Changing a minibinder against a putative Corynebacterium durum toxin

The target is the toxin component of a putative toxin-antitoxin system from Corynebacterium durum, or possibly one domain of it: MAEFQDFIDIAAPPETVFDYLTTNEGMTAWMGQYADLDPTPGGQFAVDITGHPVRGEYLVVEPYRRVVFTWGFIGSHHLPAGASTVEFILTPINGGTRVELRHFNLPETEVAGHKHGWTYFLPRLKTAGAGHDAGPDHWDPLPD

The starting design is a 63-residue minibinder: NRRRELIERYTARFERLFDEFVYNFGKYARRGDFELARLVLESFIRQVAQDLPSLIRKLRANQ

This is the structural model for those sequences.
């Protein structure tokens, strides 16, 4: 199993950034076209990213500090629903929030694609979290 | 005005969701990926159906 990690700094307080990880309209401001989120331990994590259904559950929801949810795709043999784990840690910094991401329990075959996805989506979270329009999501998991 | 801000936010949100739908649906349909095109359409419909009642509840809460 492998992992991906990265961080961004967002010009907004942790309370604001937290909403983008825990609300339907917050999530789809930067990632996905549909979200149905229940942000409590054991609650549903469901996000449709460009038609691909991501499914899992929240494991940890510490207000304004830490959000952990599981992640996988309906119908995938390589990464079934809930089979990997995404952790966001929010730390107040001067002028905003440091957002640290870890995505772990990834099969090796899924690492490159998820690295590519997070490289696309994390800048969108930075823009949206700071109160700006991230623009239309043109993510293509199946590039030509 | 809180009500006006909510309406403006949701209007911009709906415009973005529609633009994404047109782009993604067209992409998959041109490729012949009709199952993915169907899922893109269904996701868009579900998101709009979810957002409108949520907006109405927020507007009523800010009377």
């Amino acid at each position: 199993m492998a992992e991906f990690q990265d961080f961004i700094d967002i010009a907004a307080p942790p309370e604001t950034v937290f909403d983008y990880l825990t609300t339907n309209e917050g999530m789809t401001a930067w990632m996905g076209q549909y979200a149905d989120l229940d942000p409590t331990p054991g609650g549903q994590f469901a996000v449709d990213i460009t038609g691909h259904p991501v499914r899992g559950e929240y494991l940890v929801v510490e207000p304004y500090r830490r959000v952990v949810f599981t992640w996988g795709f309906i119908g995938s043999h390589h990464l079934p629903a809930g089979a990997s784990t995404v952790e966001f840690i929010l730390t107040p910094i001067n002028g905003g929030t440091r957002v640290e991401l870890r995505h772990f329990n990834l099969p090796e075959t899924e690492v490159a694609g998820h690295k590519h996805g997070w490289t696309y989506f994390l800048p969108r979270l930075k823009t949206a979290g700071a109160g700006h329009d991230a623009g239309p999501d043109h993510w293509d998991p199946l590039p030509d | 005005n809180r009500r006006r801000e909510l309406i403006e936010r949701y209007t911009a949100r709906f415009e973005r969701l529609f633009d994404e739908f047109v782009y993604n649906f067209g992409k998959y349909a041109r490729r012949g990926d009709f199952e993915l095109a169907r899922l893109v359409l269904e996701s868009f419909i579900r998101q709009v159906a979810q957002d409108l009642p949520s907006l109405i509840r927020k507007l009523r809460a800010n009377q």

The binder meets the site with two helices. Helix 1 runs from the target's helical residues E25 and T28 along a loop spanning G135 to L142. Helix 2 lies against the target's strand residues Q33, Y34, A35, D48 and H52, and both helices reach the target loop containing T50 and G51.

All structures and binding outcomes here are computational estimates, and none has been measured. Each variant is compared with the working design, the best binder up to that point.

1. What does S43R do to binding? Prediction: negative. On helix 2, S43 sits against the target's D48 and hydrogen bonds to it. Arginine could in principle pair with that acid, but the variant cannot be placed reliably on the target. The long side chain may not fit where serine does.

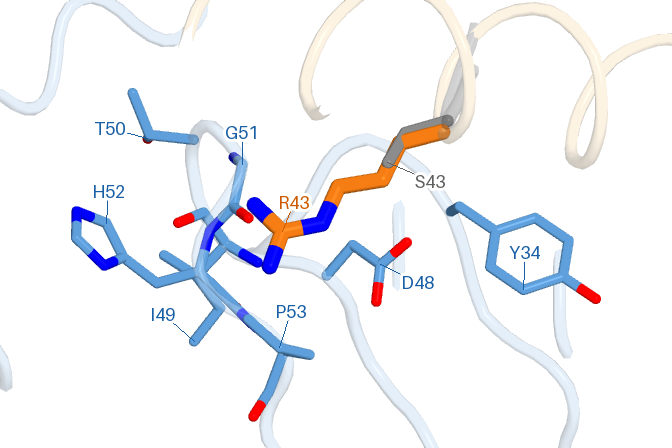
S43R laid onto the earlier design's pose near target D48, T50 and H52, with the old side chain gray, the new one orange and target residues blue. Throughout, dashed lines are the polar contacts of just the one model drawn; the text counts only contacts that most of the models share.

2. True or false: R16V would outperform the working design. Prediction: false, it would underperform. R16 reaches from helix 1 to rest on the target's G135 and P136. With valine, the binding arrangement becomes uncertain. A short, branched side chain probably cannot reach that loop, and it is also less comfortable in a helix.

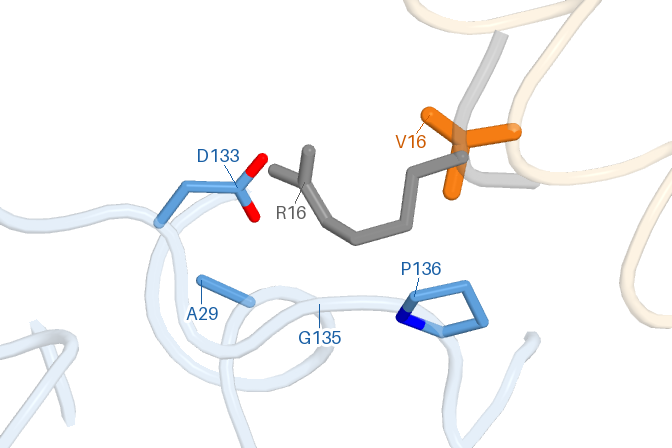
R16V beside target D133, G135 and P136.

3. Does E20S make this a weaker binder? Prediction: no, a much stronger one. On helix 1, E20 touches the target's Q33, P136 and D137. Serine keeps the Q33 contact and glutamate's hydrogen bond to the D137 backbone. Elsewhere, binder R9 gains a salt bridge to target E25, binder L17 meets target Q33, and binder D19 hydrogen bonds to target H138, while binder K27 loses its bond to the target's W139 backbone. Removing bulk and negative charge near an aspartate may let the helix settle better. E20S joins the working design.

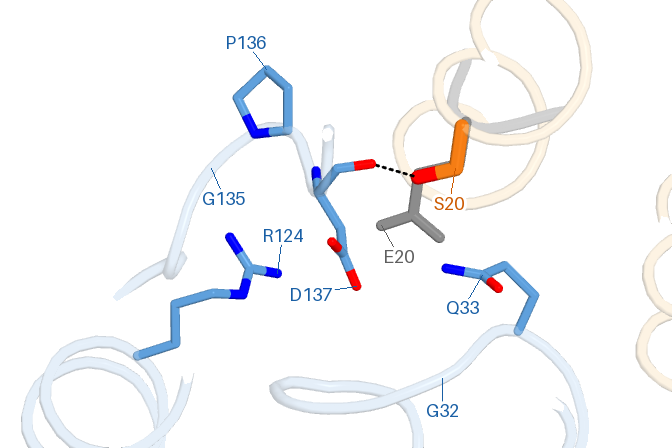
E20S among target Q33, P136 and D137.

4. Would ordering Q50Y give me a better binder than I have now? Prediction: no, a much worse one. Q50, on helix 2, hydrogen bonds to the target's N24 and A35 backbone. The tyrosine variant finds no convincing placement, perhaps because a rigid ring cannot reproduce the bonds of a flexible amide.

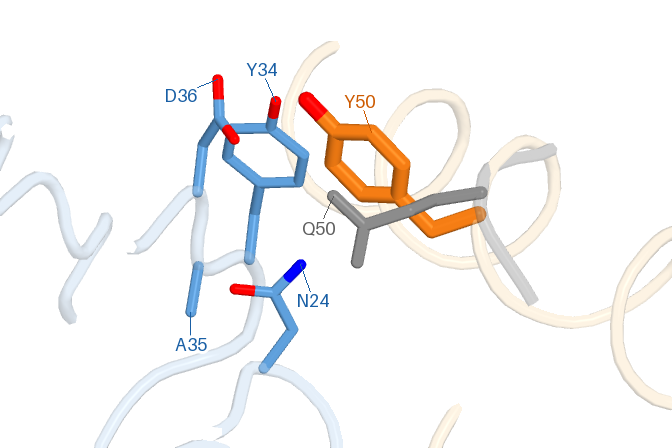
Q50Y laid onto the earlier design's pose near target N24, Y34 and A35.

5. What is the effect of L39F on binding? Prediction: negative. L39, on helix 2, rests on the target's G51. Phenylalanine spreads across target D48, I49, T50, G51 and P53, but the recently gained contacts of binder L17 and D19 disappear. Although other contacts form, the ring may shift the binder away from a better fit.

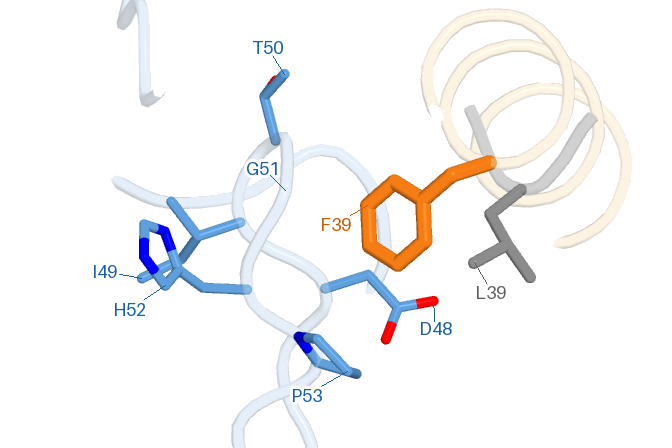
L39F beside the target stretch from D48 to P53.

6. True or false: L17K would bind better than the working design. Prediction: false, it would fall far behind. L17 lies on helix 1 against the target's Q33, and lysine leaves the complex poorly defined. A likely cost is putting a charge where a nonpolar side chain is tucked against its neighbors.

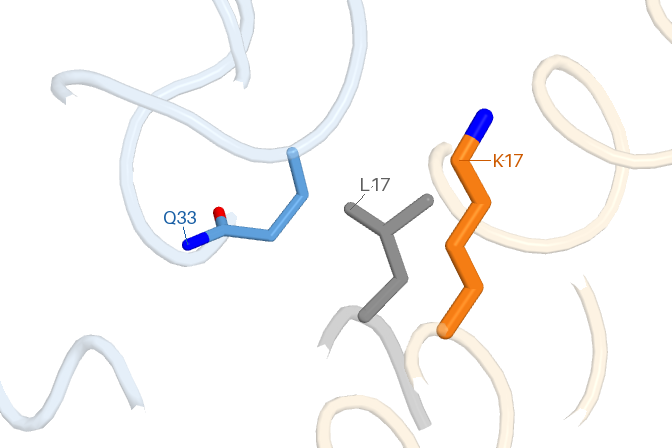
L17K next to target Q33.

7. Does L39T weaken binding? Prediction: no, it strengthens it. Threonine touches the target's G51 just as leucine does, and binder S43 stops packing against target D48, so the contacts do not explain the gain. Taken with L39F, the result suggests that a smaller, more polar residue suits this loop. L39T is carried forward, making the working design E20S+L39T.

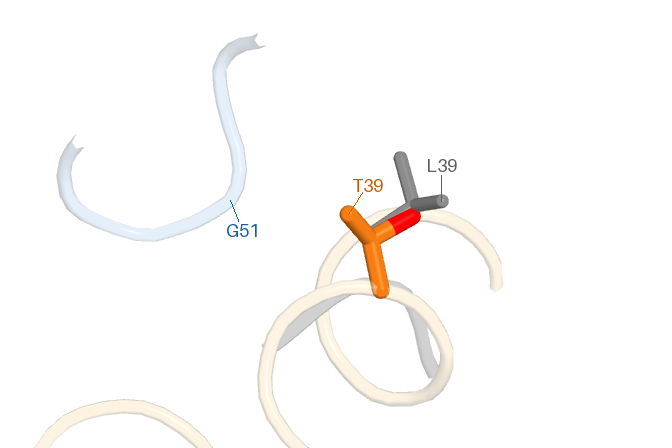
L39T next to target G51.

8. Would N24H give me a better binder? Prediction: no, an equivalent one. The binder's N24, on helix 1, leans on the target's T50. Histidine keeps that contact, reaches target H138 and hydrogen bonds to the target's W139 backbone. These additions may only repay the cost of burying a larger polar group. Asparagine stays.

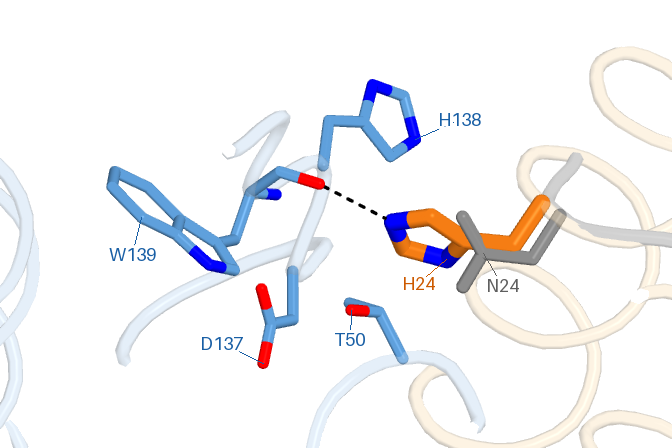
Binder change N24H among target T50, H138 and W139.

9. How does L36F affect binding? Prediction: very negatively. On helix 2, L36 covers the target's G51 and H52. Phenylalanine keeps H52 but trades G51 for target T50, P141 and L142. As at binder position 39, a ring touches more and fares worse, possibly because it disturbs the fit around this loop.

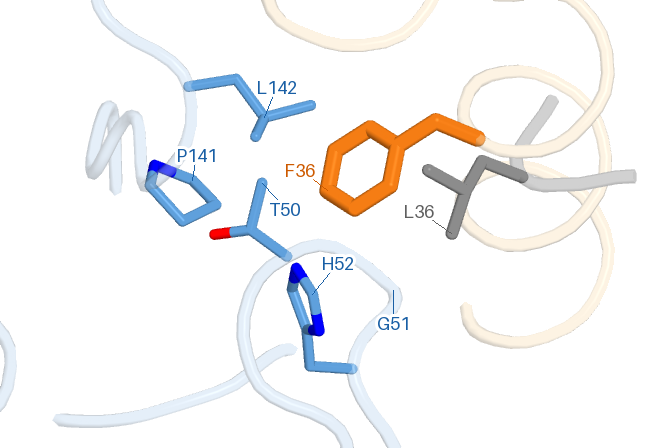
L36F among target T50, G51, H52, P141 and L142.

10. True or false: R46L would beat the working design. Prediction: false, it would do much worse. R46, on helix 2, lies against the target's Y34, and with leucine no dependable binding arrangement emerges. Arginine's reach and flat, charged tip may suit the tyrosine ring and nearby target D48 in a way that a short hydrocarbon cannot.

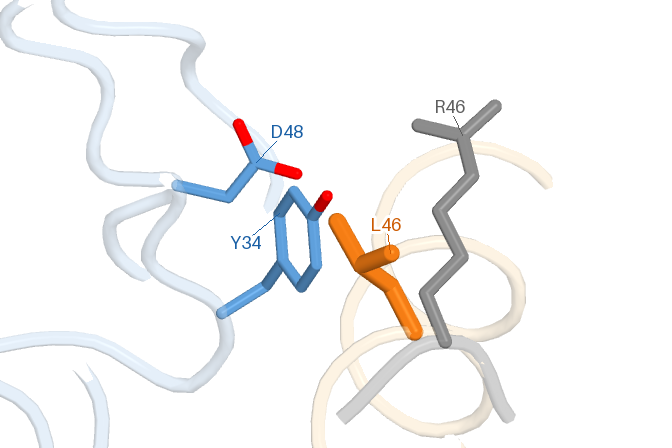
R46L laid onto the earlier design's pose near target Y34 and D48.

11. Is the binder weaker with E15A? Prediction: no, binding is about the same. Neither glutamate nor alanine makes a lasting contact with the target from this spot on helix 1. A few contacts shift elsewhere, but the position appears to matter little, and both residues suit a helix. The change is not kept.

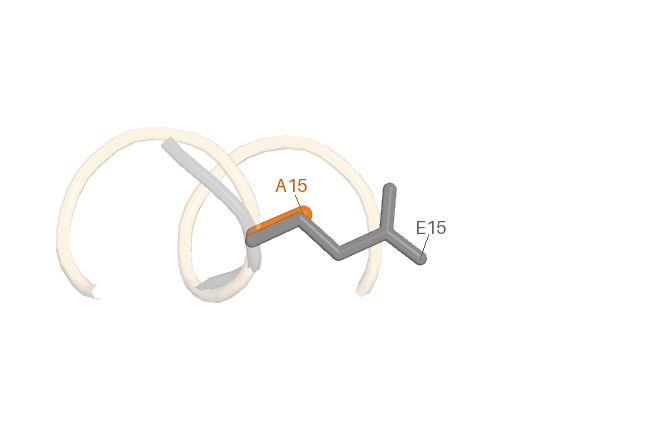
E15A, with no target residue close enough to be drawn.

12. Would ordering Y23D get me a better binder? Prediction: no, a far worse one. Y23, on helix 1, rests against the target's H138. The aspartate variant has no well-defined position on the target. It removes an aromatic surface and adds a charge that the target's nearby D137 and D140 may repel.

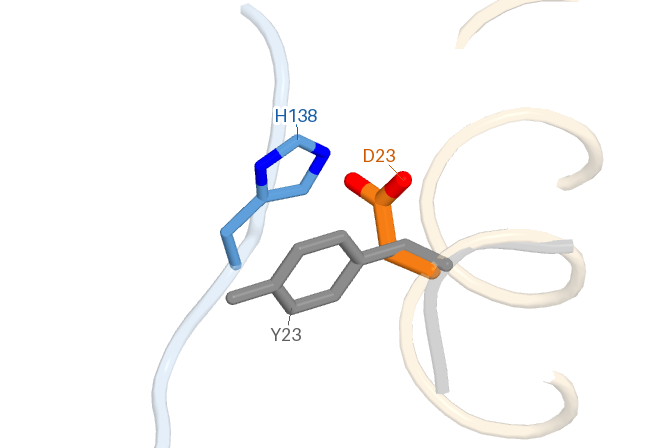
Y23D laid onto the earlier design's pose near target H138.

13. What does R16M do to binding? Prediction: the effect is strongly negative. R16 now touches the target's G135 and forms a salt bridge with its D133, despite lying near the like charge of target R124. Methionine would relieve that repulsion, yet the variant cannot be placed reliably. Together with R16V, this suggests that arginine's charge and reach outweigh the repulsion.

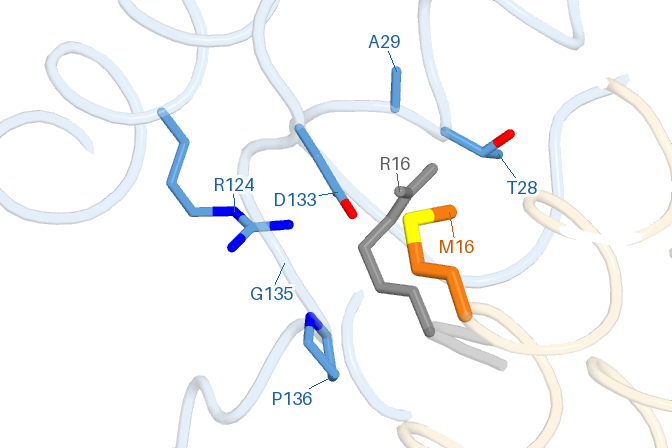
R16M among target R124, D133 and G135.

14. True or false: K27N would outperform the working design. Prediction: false, it would underperform by a wide margin. K27, on helix 1, forms a salt bridge with the target's D140. Asparagine is shorter and neutral, and holds no stable contact with the target. The lost charge pair is the likeliest cause, though binder L36 and V40 also lose some packing.

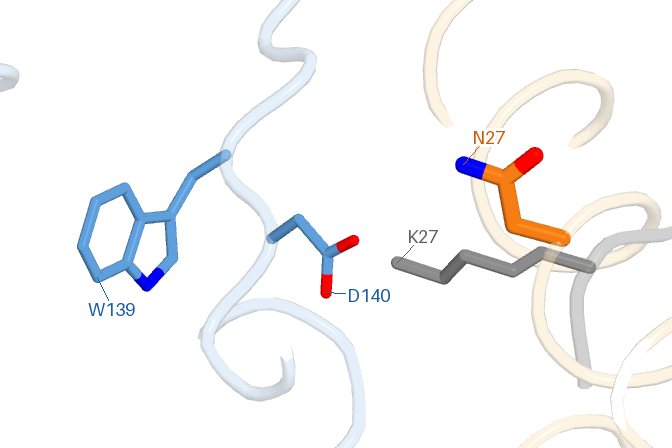
K27N beside target W139 and D140.

15. Does Y23N make the binder weaker? Prediction: yes, much weaker. Asparagine still touches the target's H138, while farther away binder Y10 loses its hydrogen bond to target E25. Since this replacement is neutral, charge alone is unlikely to explain Y23D. The missing ring is a cost that both share.

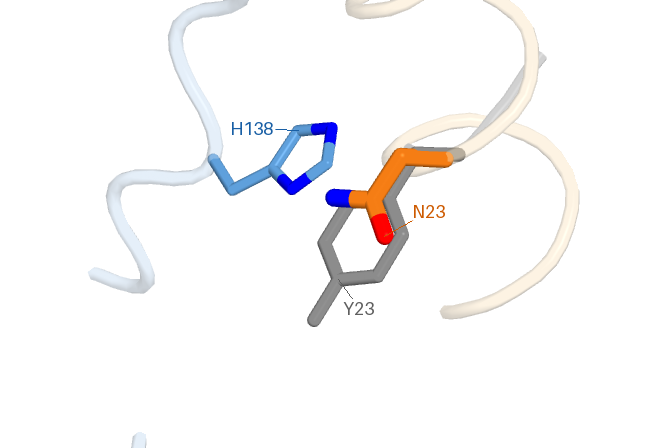
Y23N next to target H138.

16. Would R13M give me a better binder than I have now? Prediction: no, a much worse one. From helix 1, R13 lies against the target's E25 and hydrogen bonds to its backbone and to target T28. Methionine cannot donate those bonds, which may be why the variant has no clear binding arrangement.

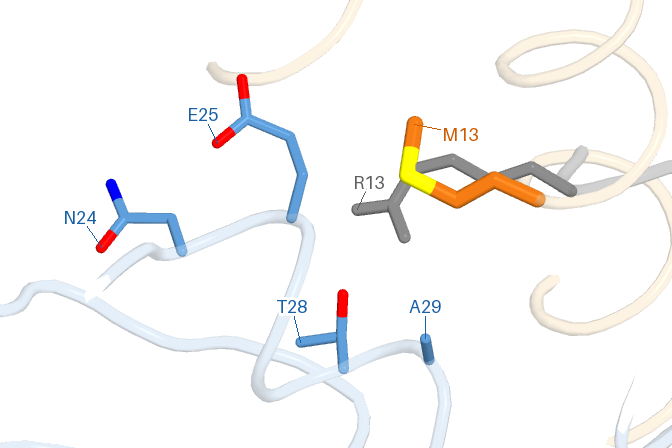
R13M beside target E25, T28 and A29.

17. What is the effect of S20E? Prediction: strongly negative. Restoring glutamate keeps the hydrogen bond to the target's D137 backbone, adds one to its Q33, and touches its P136 and D137. Those extra contacts do not rescue it. The result mirrors variant 3 and supports the idea that a larger, acidic residue is costly here.

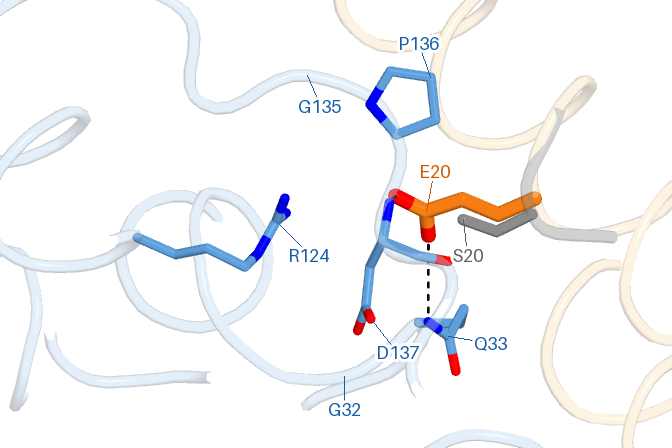
S20E among target Q33, P136 and D137.

18. True or false: R31L would improve on the working design. Prediction: false, it would bind less well. R31, on helix 1, shares the target's D140 with binder K27. Leucine gives up that salt bridge and finds no lasting replacement. The penalty is milder than for K27N, hinting that R31 plays the supporting role.

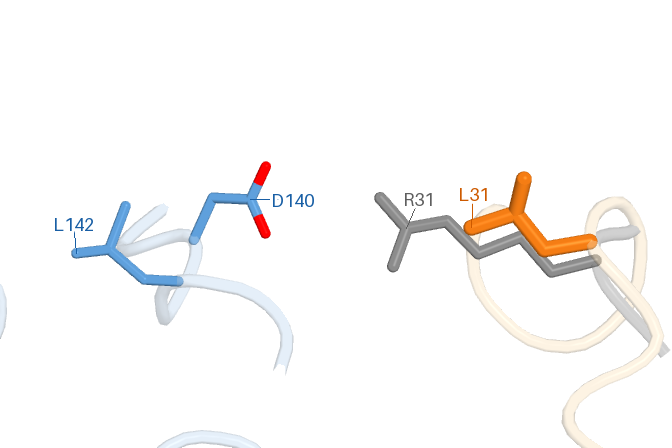
R31L beside target D140 and L142.

19. Does Y23L weaken binding? Prediction: yes, greatly. Leucine still meets the target's H138, but binder D19 loses its hydrogen bond to that histidine. Acidic, neutral polar and aliphatic replacements all fare poorly here, so tyrosine probably supplies something more specific than a greasy surface, such as a broad, flat face against the histidine.

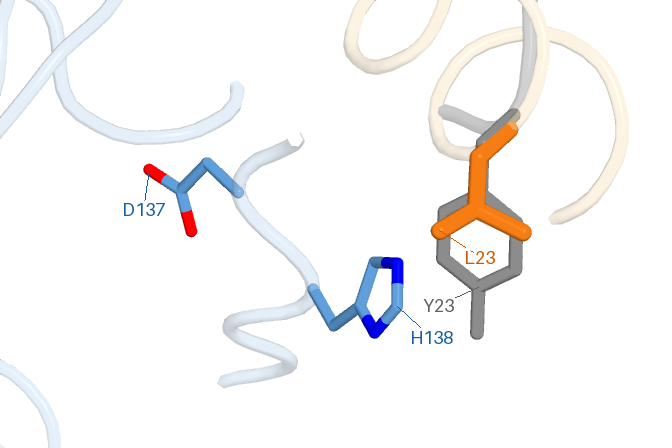
Y23L beside target D137 and H138.

The best design overall is E20S+L39T, which has a confidently modelled interface and is predicted to bind far better than the start: NRRRELIERYTARFERLFDSFVYNFGKYARRGDFELARTVLESFIRQVAQDLPSLIRKLRANQ

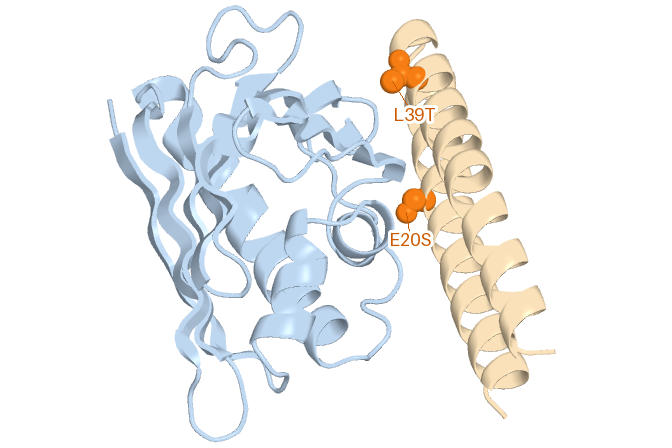
The final complex, with the target pale blue, the binder pale orange and the side chains that differ from the start as orange spheres.

What does this target want from a binder? Along helix 1, the predictions favor long, positive side chains: R13 at target E25 and T28, R16 at target D133, and K27 and R31 at target D140. Between them, they favor leucine over lysine at 17, a small, neutral serine at 20 beside the target's D137 backbone, and tyrosine at 23 against target H138. Binder positions 15 and 24 tolerate alanine and histidine, respectively.

On helix 2, the predictions favor modest side chains around the target's D48 to H52 stretch: leucine at 36, threonine at 39 and serine at 43. They also favor keeping R46 against target Y34 and the amide of Q50 at target N24 and A35. They argue against aromatic bulk at binder positions 36, 39 and 50, arginine at 43, acids at 20 and 23, and neutral substitutes for the basic residues above. Touching more of the target does not, by itself, improve predicted binding.